# Substitutions in a minibinder against a Helicobacter pylori toprim domain-containing protein

A phenylalanine projects from a helical stretch of the Helicobacter pylori toprim domain-containing protein, offering a broad aromatic face in the middle of the target site. A 65-residue minibinder lays two helices along this stretch.

Target sequence: MFNMYKNCVFIIESPNKIAKIKELTGSSFVFATGGHFVELVNIEVGKEFNPIFEIKKSTDKKKDRSTHINHMINQCKDKVVYIATDPDREGYGIGYKFYEKIKNLAKTIYRTEFHEITKSGVEKGLNNAVLFSQSNLNLYYSWLGRIVSDQFIGFTLTPYLRKNIKNFEVSAG

Starting binder sequence: MNKEEFIKMIEEAFKRFLKENKEEIEIMKKDPKLYQEFKKEYRKVKKEIKKIFEEIIKEMNEAQK

Modelled complex:
């Protein structure tokens, strides 16, 4: 990797892979989200379908997920960015949500898939990189469908059931 | 992902909800008015999630162009 990627930004999931990706790409700009960094908080269904995500709140007062993610976004400004989250449904979910944050800031955004974190695996991924908009977005929509199916019932039926059971118990007793 | 896979996700989510809340639903069945209202809400939510999935499929198809 003859410094071709030296000034490119790499976005990955797992912090434990940062050092190896720096080594194999020659880039100093490798950042990890630490997994999923947004949560679904609402769904609007009017003229347009609009799932509303917010950056996850830290449960640890000493950590600020929002500051970390915003730093990563700022590092992408006017840069060539490779979104190299895992090549599966969850990785596309993470990748797409980060892409949304940088799509109007970065110079160019690629999707690259590393199936192995080895010299040959990274070289293959970089050689096969595509514009993010031309990547396998079916995996993102699969992720979105799962999130909606898991969470929408929790927004609607579960609270409805709990409220009505409490009301019945009070009325009967 | 295709329409059939999304339908399966919806069916599995509702099956899981029914299983996890089985005791609460049996309590509601003891009051026919309350149970009728629950069934209406259940159908409403099912219709809403189906509409949401239709929008997801639409966006997925547009993104592939």
């Amino acid at each position: 990797m003859f410094n071709m990627y030296k000034n490119c930004v790499f976005i990955i999931e797992s912090p434990n892979k940062i050092a190896k990706i720096k080594e194999l790409t020659g880039s100093s700009f490798v950042f990890a989200t630490g997994g999923h960094f947004v949560e679904l908080v609402n769904i609007e269904v009017g003229k347009e379908f609009n799932p509303i995500f917010e950056i996850k709140k830290s449960t640890d007062k000493k950590k600020d997920r929002s500051t970390h993610i915003n730093h990563m976004i700022n590092q992408c400004k006017d840069k060539v960015v490779y979104i190299a989250t895992d090549p599966d449904r969850e990785g596309y979910g993470i990748g797409y949500k980060f892409y949304e944050k940088i799509k109007n800031l970065a110079k160019t955004i690629y999707r690259t898939e590393f199936h192995e974190i080895t010299k040959s695996g990274v070289e293959k991924g970089l050689n096969n990189a595509v514009l993010f908009s031309q990547s396998n977005l079916n995996l993102y929509y699969s992720w979105l469908g799962r999130i909606v199916s898991d969470q929408f019932i929790g927004f609607t039926l579960t609270p409805y059931l709990r409220k009505n059971i409490k009301n019945f118990e009070v009325s009967a007793g | 992902m295709n329409k059939e896979e999304f339908i399966k996700m919806i069916e599995e989510a509702f099956k899981r909800f029914l299983k996890e809340n089985k005791e609460e639903i049996e309590i509601m069945k003891k009051d026919p008015k309350l149970y009728q209202e629950f069934k209406k809400e259940y159908r409403k939510v099912k219709k809403e999630i189906k509409k949401i999935f239709e929008e997801i499929i639409k966006e997925m198809n547009e993104a592939q162009k």

That phenylalanine is target Phe152, with Tyr141 toward one end of the site and Tyr160 and Leu161 toward the other. Residues numbered above 65 always belong to the target. Each trial alters the working design, meaning the best binder so far. All structures and outcomes here are computed predictions, untested by experiment.

## 1. Position 60

The first trial changes binder methionine 60 to glutamine, late in the second helix, where the methionine touches target Asn138 and Tyr141. The predicted verdict is a gain, and the variant becomes the working design. Gln60 keeps only the Tyr141 contact. A neutral amide may suit this partly polar edge better than a hydrophobic chain.

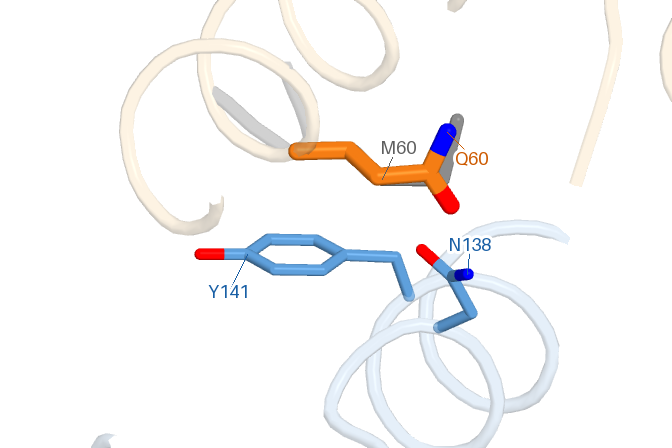
Methionine 60 to glutamine, with the old side chain gray, the new one orange, and target Asn138 and Tyr141 blue. These views use one predicted model apiece and draw its polar contacts as dashes; some don't hold up in repeat predictions, and the text doesn't count them.

## 2. Positions 14, 21 and 41

This trial changes binder phenylalanine 14 to isoleucine, asparagine 21 to arginine and glutamate 41 to aspartate. Phe14 touches target Ile153 and Leu157, Asn21 meets Leu161, and Glu41 meets Leu157 and Tyr160. Predicted binding is greatly worsened. No reliable bound arrangement emerges. Losing the ring may uncover hydrophobic surface, but the three effects cannot be separated.

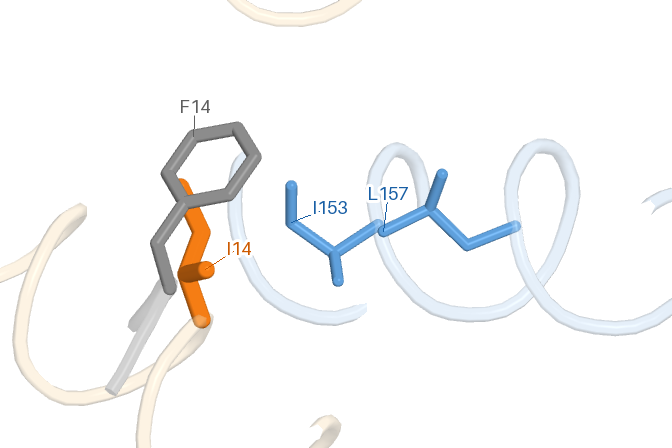
Phenylalanine 14 to isoleucine, beside target Ile153 and Leu157.

## 3. Positions 17, 27 and 53

The binder substitutions are phenylalanine 17 to valine, isoleucine 27 to glutamine and phenylalanine 53 to tyrosine. Phe17 contacts target Ile153, Leu157, Thr158 and Leu161; Ile27 contacts Ile165 and Phe168; Phe53 covers Gly145, Val148 and Ser149. The variant is predicted to lose much of its affinity. Its placement is uncertain. Each substitution shrinks a hydrophobic side chain or adds polarity, so any could contribute.

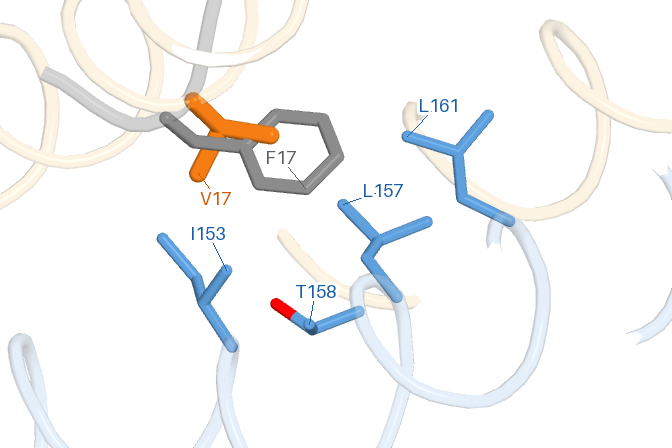
Phenylalanine 17 to valine, overlaid on the earlier pose, with target Ile153, Leu157, Thr158 and Leu161.

## 4. Position 45

Changing binder valine 45 to leucine alters a second-helix residue seated against target Phe152, Thr156 and Leu157. The mutant should bind far less avidly than the working design, according to the prediction. It cannot be positioned with confidence, perhaps because leucine reaches too far for a space that fits valine.

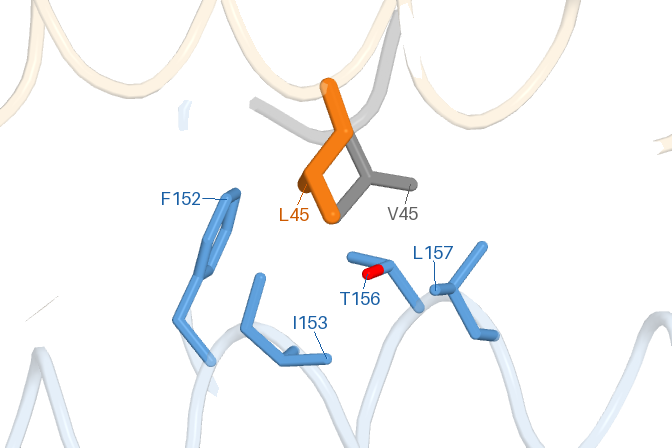
Valine 45 to leucine in the binder, among target Phe152, Ile153, Thr156 and Leu157.

## 5. Positions 13, 45 and 52

This trial changes binder alanine 13 to isoleucine, valine 45 to asparagine and isoleucine 52 to leucine. The alanine touches target Ser149, the valine Phe152, Thr156 and Leu157, and the isoleucine target Val45, Phe49 and Phe152. The computed verdict is a loss.

Binder Ile13 additionally reaches Ile153 and Asn45 hydrogen-bonds to Thr156, but Leu52 retains only target Phe49. The salt bridge from binder Arg16 to Asp150 also disappears. The lost contacts plausibly outweigh the new ones, though no single substitution can be blamed.

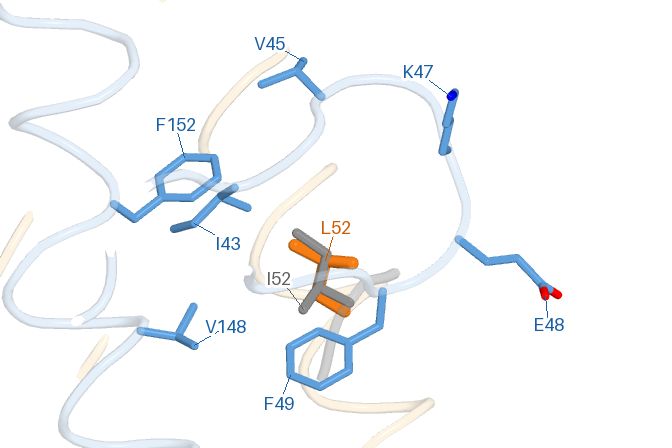
Isoleucine 52 to leucine, near target Val45, Phe49, Val148 and Phe152.

## 6. Position 38

The substitution is binder phenylalanine 38 to valine, at a second-helix position resting on target Leu157, Tyr160 and Leu161. Modelled binding worsens sharply. The binder shifts, Val38 lands on Val148, and binder Met9, Ala13 and Phe14 lose contacts. The ring probably helps hold the helices in register along the target.

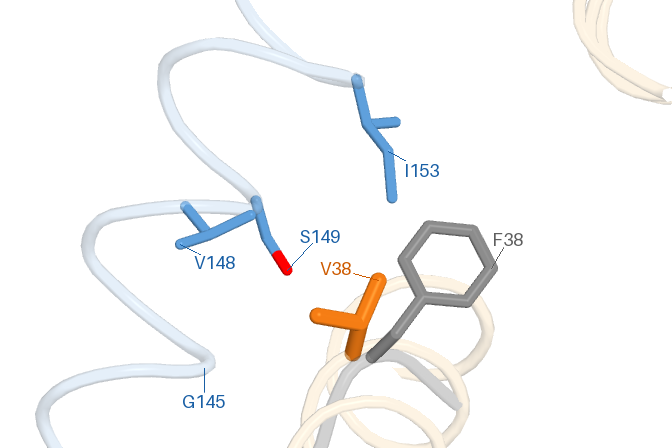
Phenylalanine 38 to valine, with the old binder overlaid on the new pose near target Gly145, Val148, Ser149 and Ile153.

## 7. Positions 13, 14 and 55

This trial changes binder alanine 13 to phenylalanine, phenylalanine 14 to tryptophan and glutamate 55 to tryptophan. Ala13 faces target Ser149, Phe14 meets Ile153 and Leu157, and Glu55 touches target Phe49. The variant is expected to suffer a large drop in affinity. No dependable complex is obtained. Crowding is plausible with three enlarged side chains, but its source is unresolved.

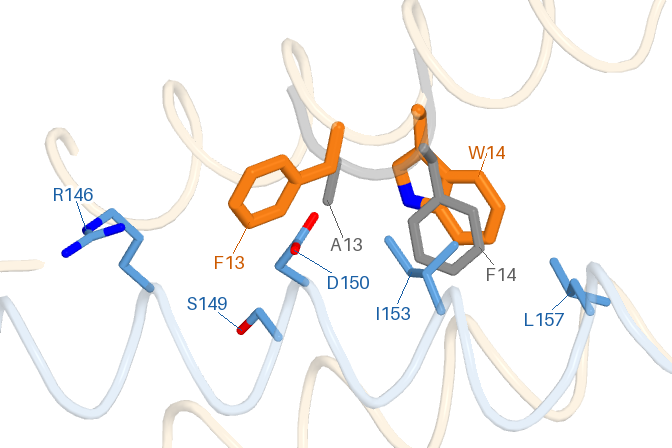
Alanine 13 to phenylalanine and phenylalanine 14 to tryptophan, with target Arg146, Ser149, Asp150, Ile153 and Leu157.

## 8. Position 13

Binder alanine 13 to methionine lengthens the first-helix side chain facing target Ser149. The mutant is expected to bind less avidly than the working design. Met13 keeps Ser149 and reaches Arg146, but binder Met9, Tyr42 and Ile52 lose their respective contacts with target Gly145, Leu157 and Val45. Bulk here may wedge the partners apart.

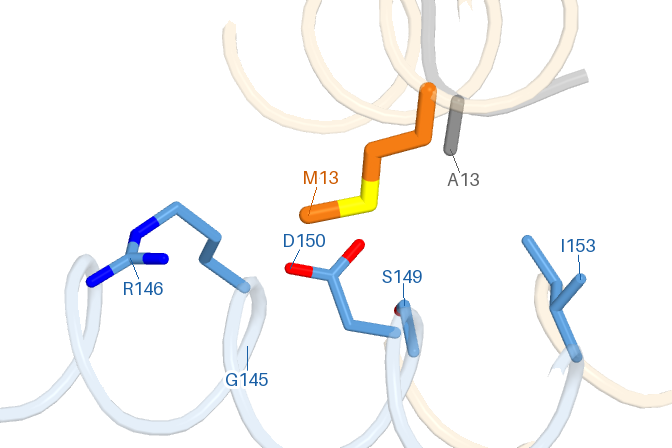
Alanine 13 to methionine, near target Arg146, Ser149 and Asp150.

## 9. Position 38

Binder phenylalanine 38 to glycine removes the side chain lying against target Leu157, Tyr160 and Leu161. The predicted verdict is a large loss. The binder has no well-defined placement. Together with the valine result, this suggests that the patch needs a large hydrophobic partner; glycine may also loosen the helix.

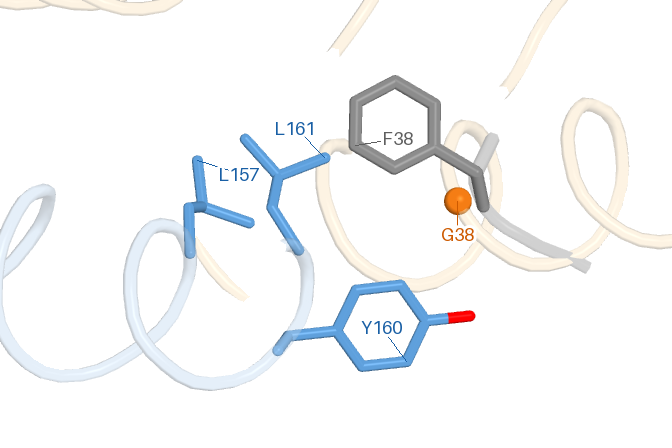
Phenylalanine 38 to glycine, beside target Leu157, Tyr160 and Leu161.

## 10. Position 24

This trial changes binder glutamate 24 to tryptophan in the first helix. The glutamate touches target Leu161 and Ile165 and forms a salt bridge with Arg162. Computed binding is worsened. Trp24 retains only Ile165, and binder Phe14 loses Leu157. The neutral ring apparently does not make up for the lost charge pairing and packing.

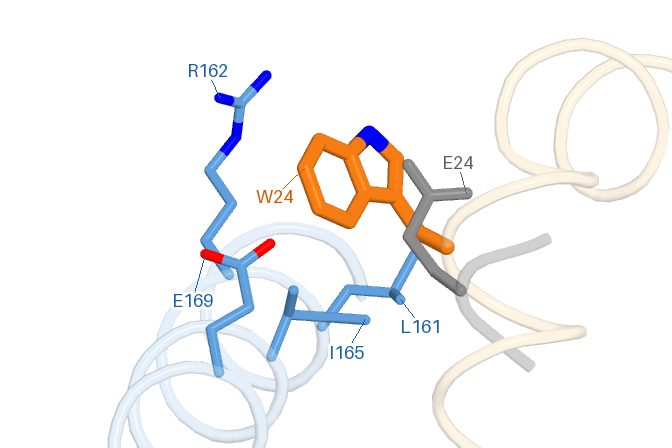
Glutamate 24 to tryptophan, with target Leu161, Arg162, Ile165 and Glu169.

## 11. Position 31

Binder aspartate 31 to glycine alters the loop between the helices, where the aspartate touches target Phe168. The variant is predicted to keep about the same affinity, and the working design stands. Gly31 only grazes Phe168, while binder Gln60 picks up Asn138. The loop contact probably contributes little.

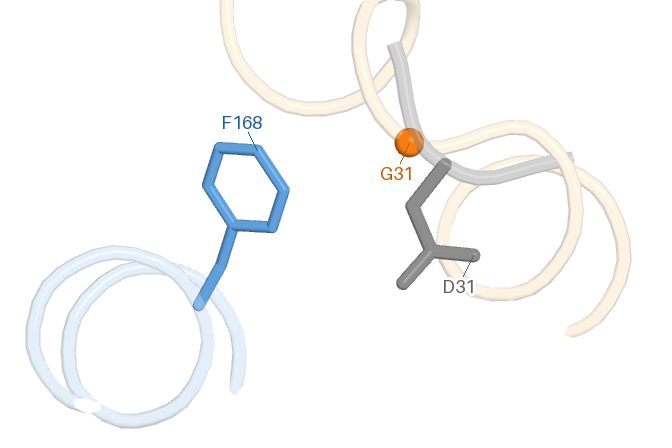
Aspartate 31 to glycine, next to target Phe168.

## 12. Positions 1, 17 and 53

The binder substitutions are methionine 1 to glutamine, phenylalanine 17 to leucine and phenylalanine 53 to tyrosine. Met1 touches target Ser142; Phe17 meets Ile153, Leu157, Thr158 and Leu161; Phe53 covers Gly145, Val148 and Ser149. The mutant is expected to bind far less avidly than the working design. Its bound position is unresolved. As in trial 3, position 17 loses its ring and position 53 gains a hydroxyl, making both suspects.

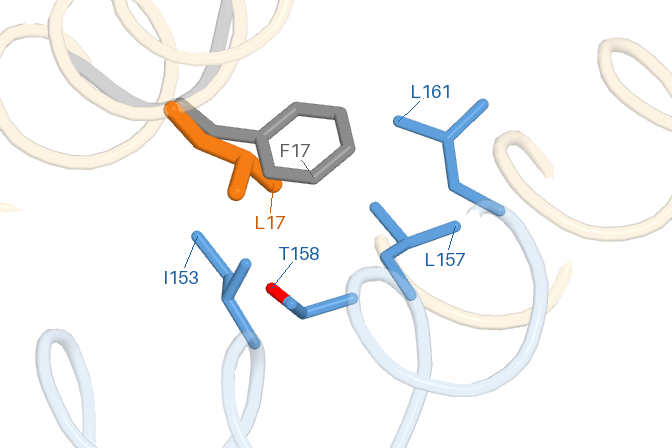
Phenylalanine 17 to leucine, overlaid on the earlier pose, with target Ile153, Leu157, Thr158 and Leu161.

## 13. Position 9

Binder methionine 9 to isoleucine changes a first-helix residue lying over target Gly145 and Arg146. The computed verdict is neutral, and methionine stays. Ile9 keeps both contacts and adds Ser142, while binder Met1 gains a backbone hydrogen bond to Asn138. A branched hydrophobic chain seems to serve equally well, with no evident benefit from the extra contacts.

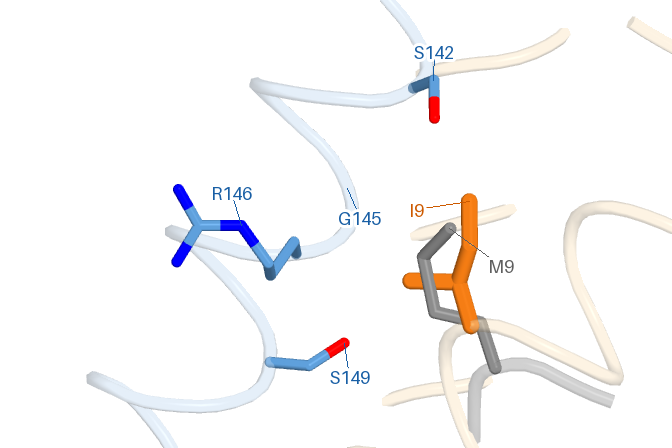
Methionine 9 to isoleucine, with target Ser142, Gly145, Arg146 and Ser149.

## 14. Position 9

Binder methionine 9 to alanine shortens the same side chain over target Gly145 and Arg146. Predicted binding worsens. Ala9 merely brushes Ser149, and binder Ile56 loses Val148. Because Gly145 has no side chain, it likely leaves a hollow that methionine or isoleucine can fill and alanine cannot.

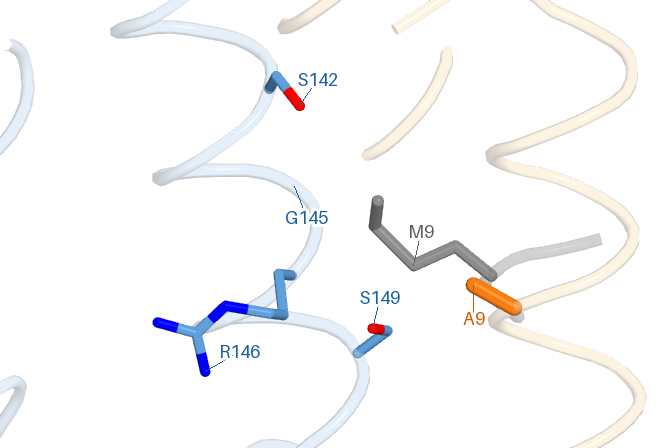
Methionine 9 to alanine, with target Ser142, Gly145, Arg146 and Ser149.

## 15. Position 49

Binder isoleucine 49 to leucine reshapes a second-helix residue touching target Phe152 and Ile153. The variant is predicted to gain affinity and becomes the working design. Leu49 keeps Phe152 and trades Ile153 for Val148 and Ser149. Size is unchanged, so moving the branch away from the backbone probably improves the fit, and leucine also tends to favor helices.

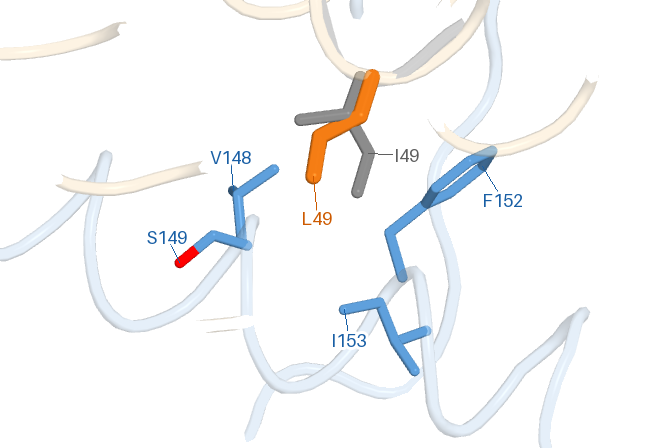
Isoleucine 49 to leucine, among target Val148, Ser149, Phe152 and Ile153.

## 16. Positions 13, 45 and 53

This trial changes binder alanine 13 to serine, valine 45 to threonine and phenylalanine 53 to isoleucine. The alanine touches target Ser149, the valine Phe152, Thr156 and Leu157, and the phenylalanine Gly145 and Ser149. The mutant is expected to bind more avidly than the working design, and all three substitutions carry forward.

Binder Ser13 keeps Ser149 and hydrogen-bonds to Asp150. Thr45 lies against Phe152 and Ile153 and hydrogen-bonds to Thr156, while Ile53 only skims Gly145 and Ser149. Hydroxyls that add bonds with little bulk could explain the gain despite some lost first-helix contacts, but no substitution is isolated.

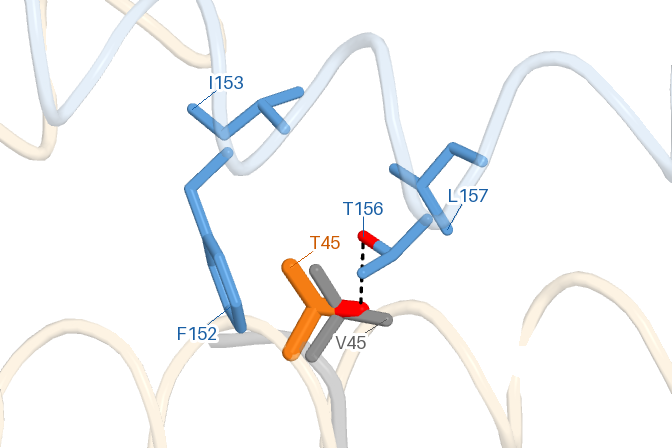
Valine 45 to threonine in the binder, among target Phe152, Ile153, Thr156 and Leu157.

## 17. Position 17

Binder phenylalanine 17 to tyrosine adds a hydroxyl to the ring touching target Ile153, Leu157 and Leu161. The predicted verdict is neutral, so phenylalanine stays. Tyr17 keeps those contacts, reaches Gly154 and forms hydrogen bonds with Thr158, including its backbone. These bonds may only repay the cost of stripping water from the hydroxyl.

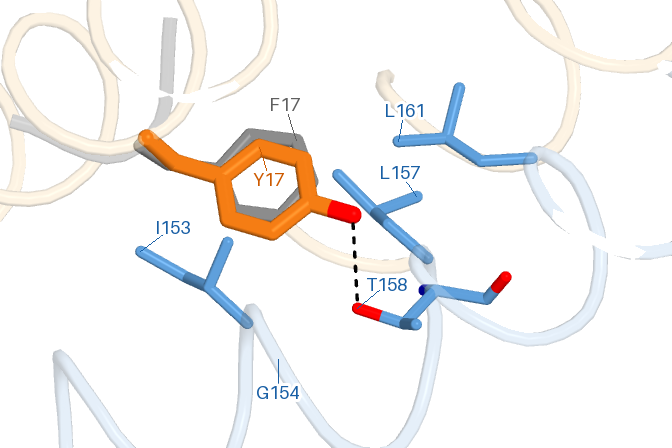
Phenylalanine 17 to tyrosine, with target Ile153, Gly154, Leu157, Thr158 and Leu161.

## 18. Positions 9, 17 and 53

The binder substitutions are methionine 9 to leucine, phenylalanine 17 to valine and isoleucine 53 to leucine. Met9 covers target Ser142, Gly145 and Arg146; Phe17 meets Ile153, Leu157 and Leu161; Ile53 grazes Gly145 and Ser149. Modelled binding is greatly worsened. Leu9 loses Ser142, Val17 retains only Ile153, and Leu53 rests on Gly145. The missing ring is a likely cause, although it is never removed alone.

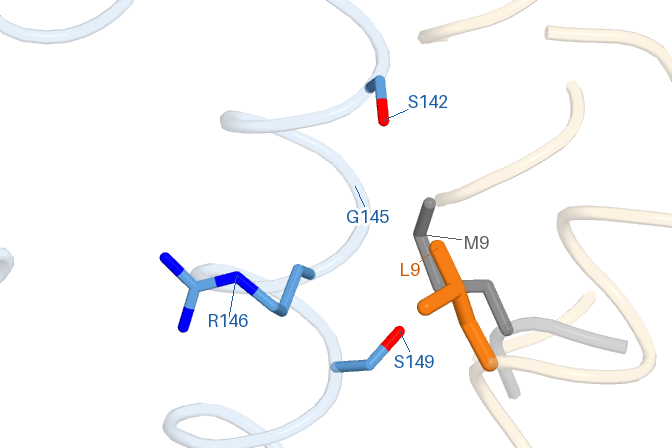
Methionine 9 to leucine, with target Ser142, Gly145, Arg146 and Ser149.

## 19. Position 60

Binder glutamine 60 to glutamate puts a charge on the residue touching target Tyr141. The variant is predicted to lose much of its affinity. Glu60 still touches Tyr141, so the contacts do not explain the result. Since methionine and glutamine are both neutral, negative charge may be poorly tolerated here.

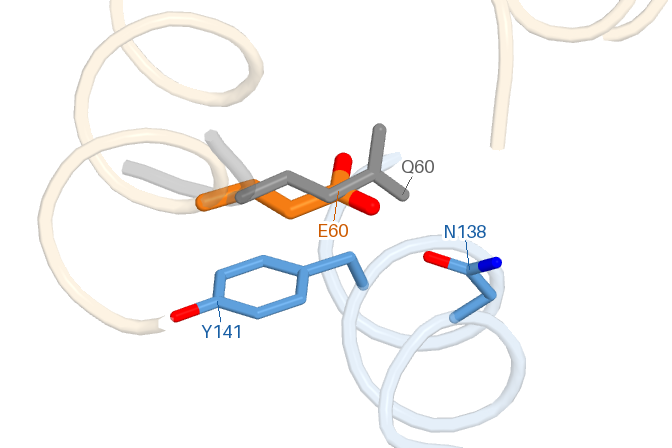
Glutamine 60 to glutamate, beside target Asn138 and Tyr141.

## The resulting design and what the target favors

The best design comes from trial 16, and its predicted binding is far better than that of the starting binder. It carries Ser13, Thr45, Leu49, Ile53 and Gln60, and its interface is modelled with confidence.

Final binder sequence: MNKEEFIKMIEESFKRFLKENKEEIEIMKKDPKLYQEFKKEYRKTKKELKKIIEEIIKEQNEAQK

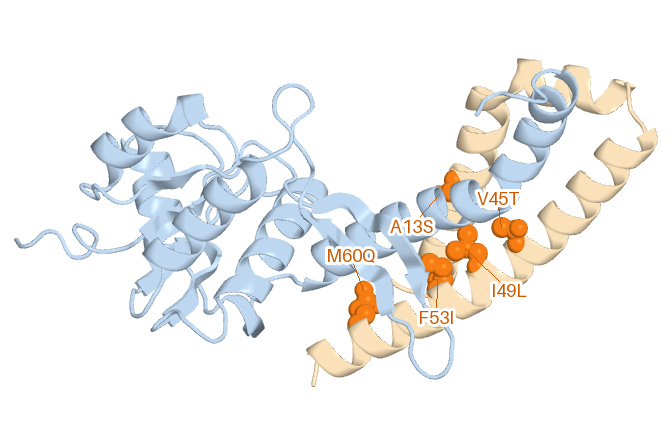
The final complex, with the target pale blue, the binder pale orange and side chains that differ from the start as orange spheres.

The predictions favor aromatic cover for the hydrophobic patch formed by target Ile153, Leu157, Tyr160 and Leu161. Binder Phe38 has the most direct support. Position 17 accepts phenylalanine or tyrosine, while the case for Phe14 rests on combined substitutions. Around target Phe152, they favor leucine at binder position 49 and a compact, branched residue at 45, with Ile52 retained against target Val45 and Phe49.

Binder position 9 does best with a sizeable hydrophobic chain over target Gly145, position 13 with a small residue, and position 60 with neutral glutamine beside Tyr141. Ser13 and Thr45 supply hydrogen bonds to target Asp150 and Thr156, and are favored as a set with Ile53.

The predictions disfavor small residues at binder positions 9 and 38, bulk at 13, leucine at 45, tryptophan at 24 and glutamate at 60. Aliphatic residues at 17 and tyrosine at 53 are also suspect, though tested only in combination. Added contacts or hydrogen bonds alone do not ensure stronger predicted binding; the side chain apparently must also fit the space available.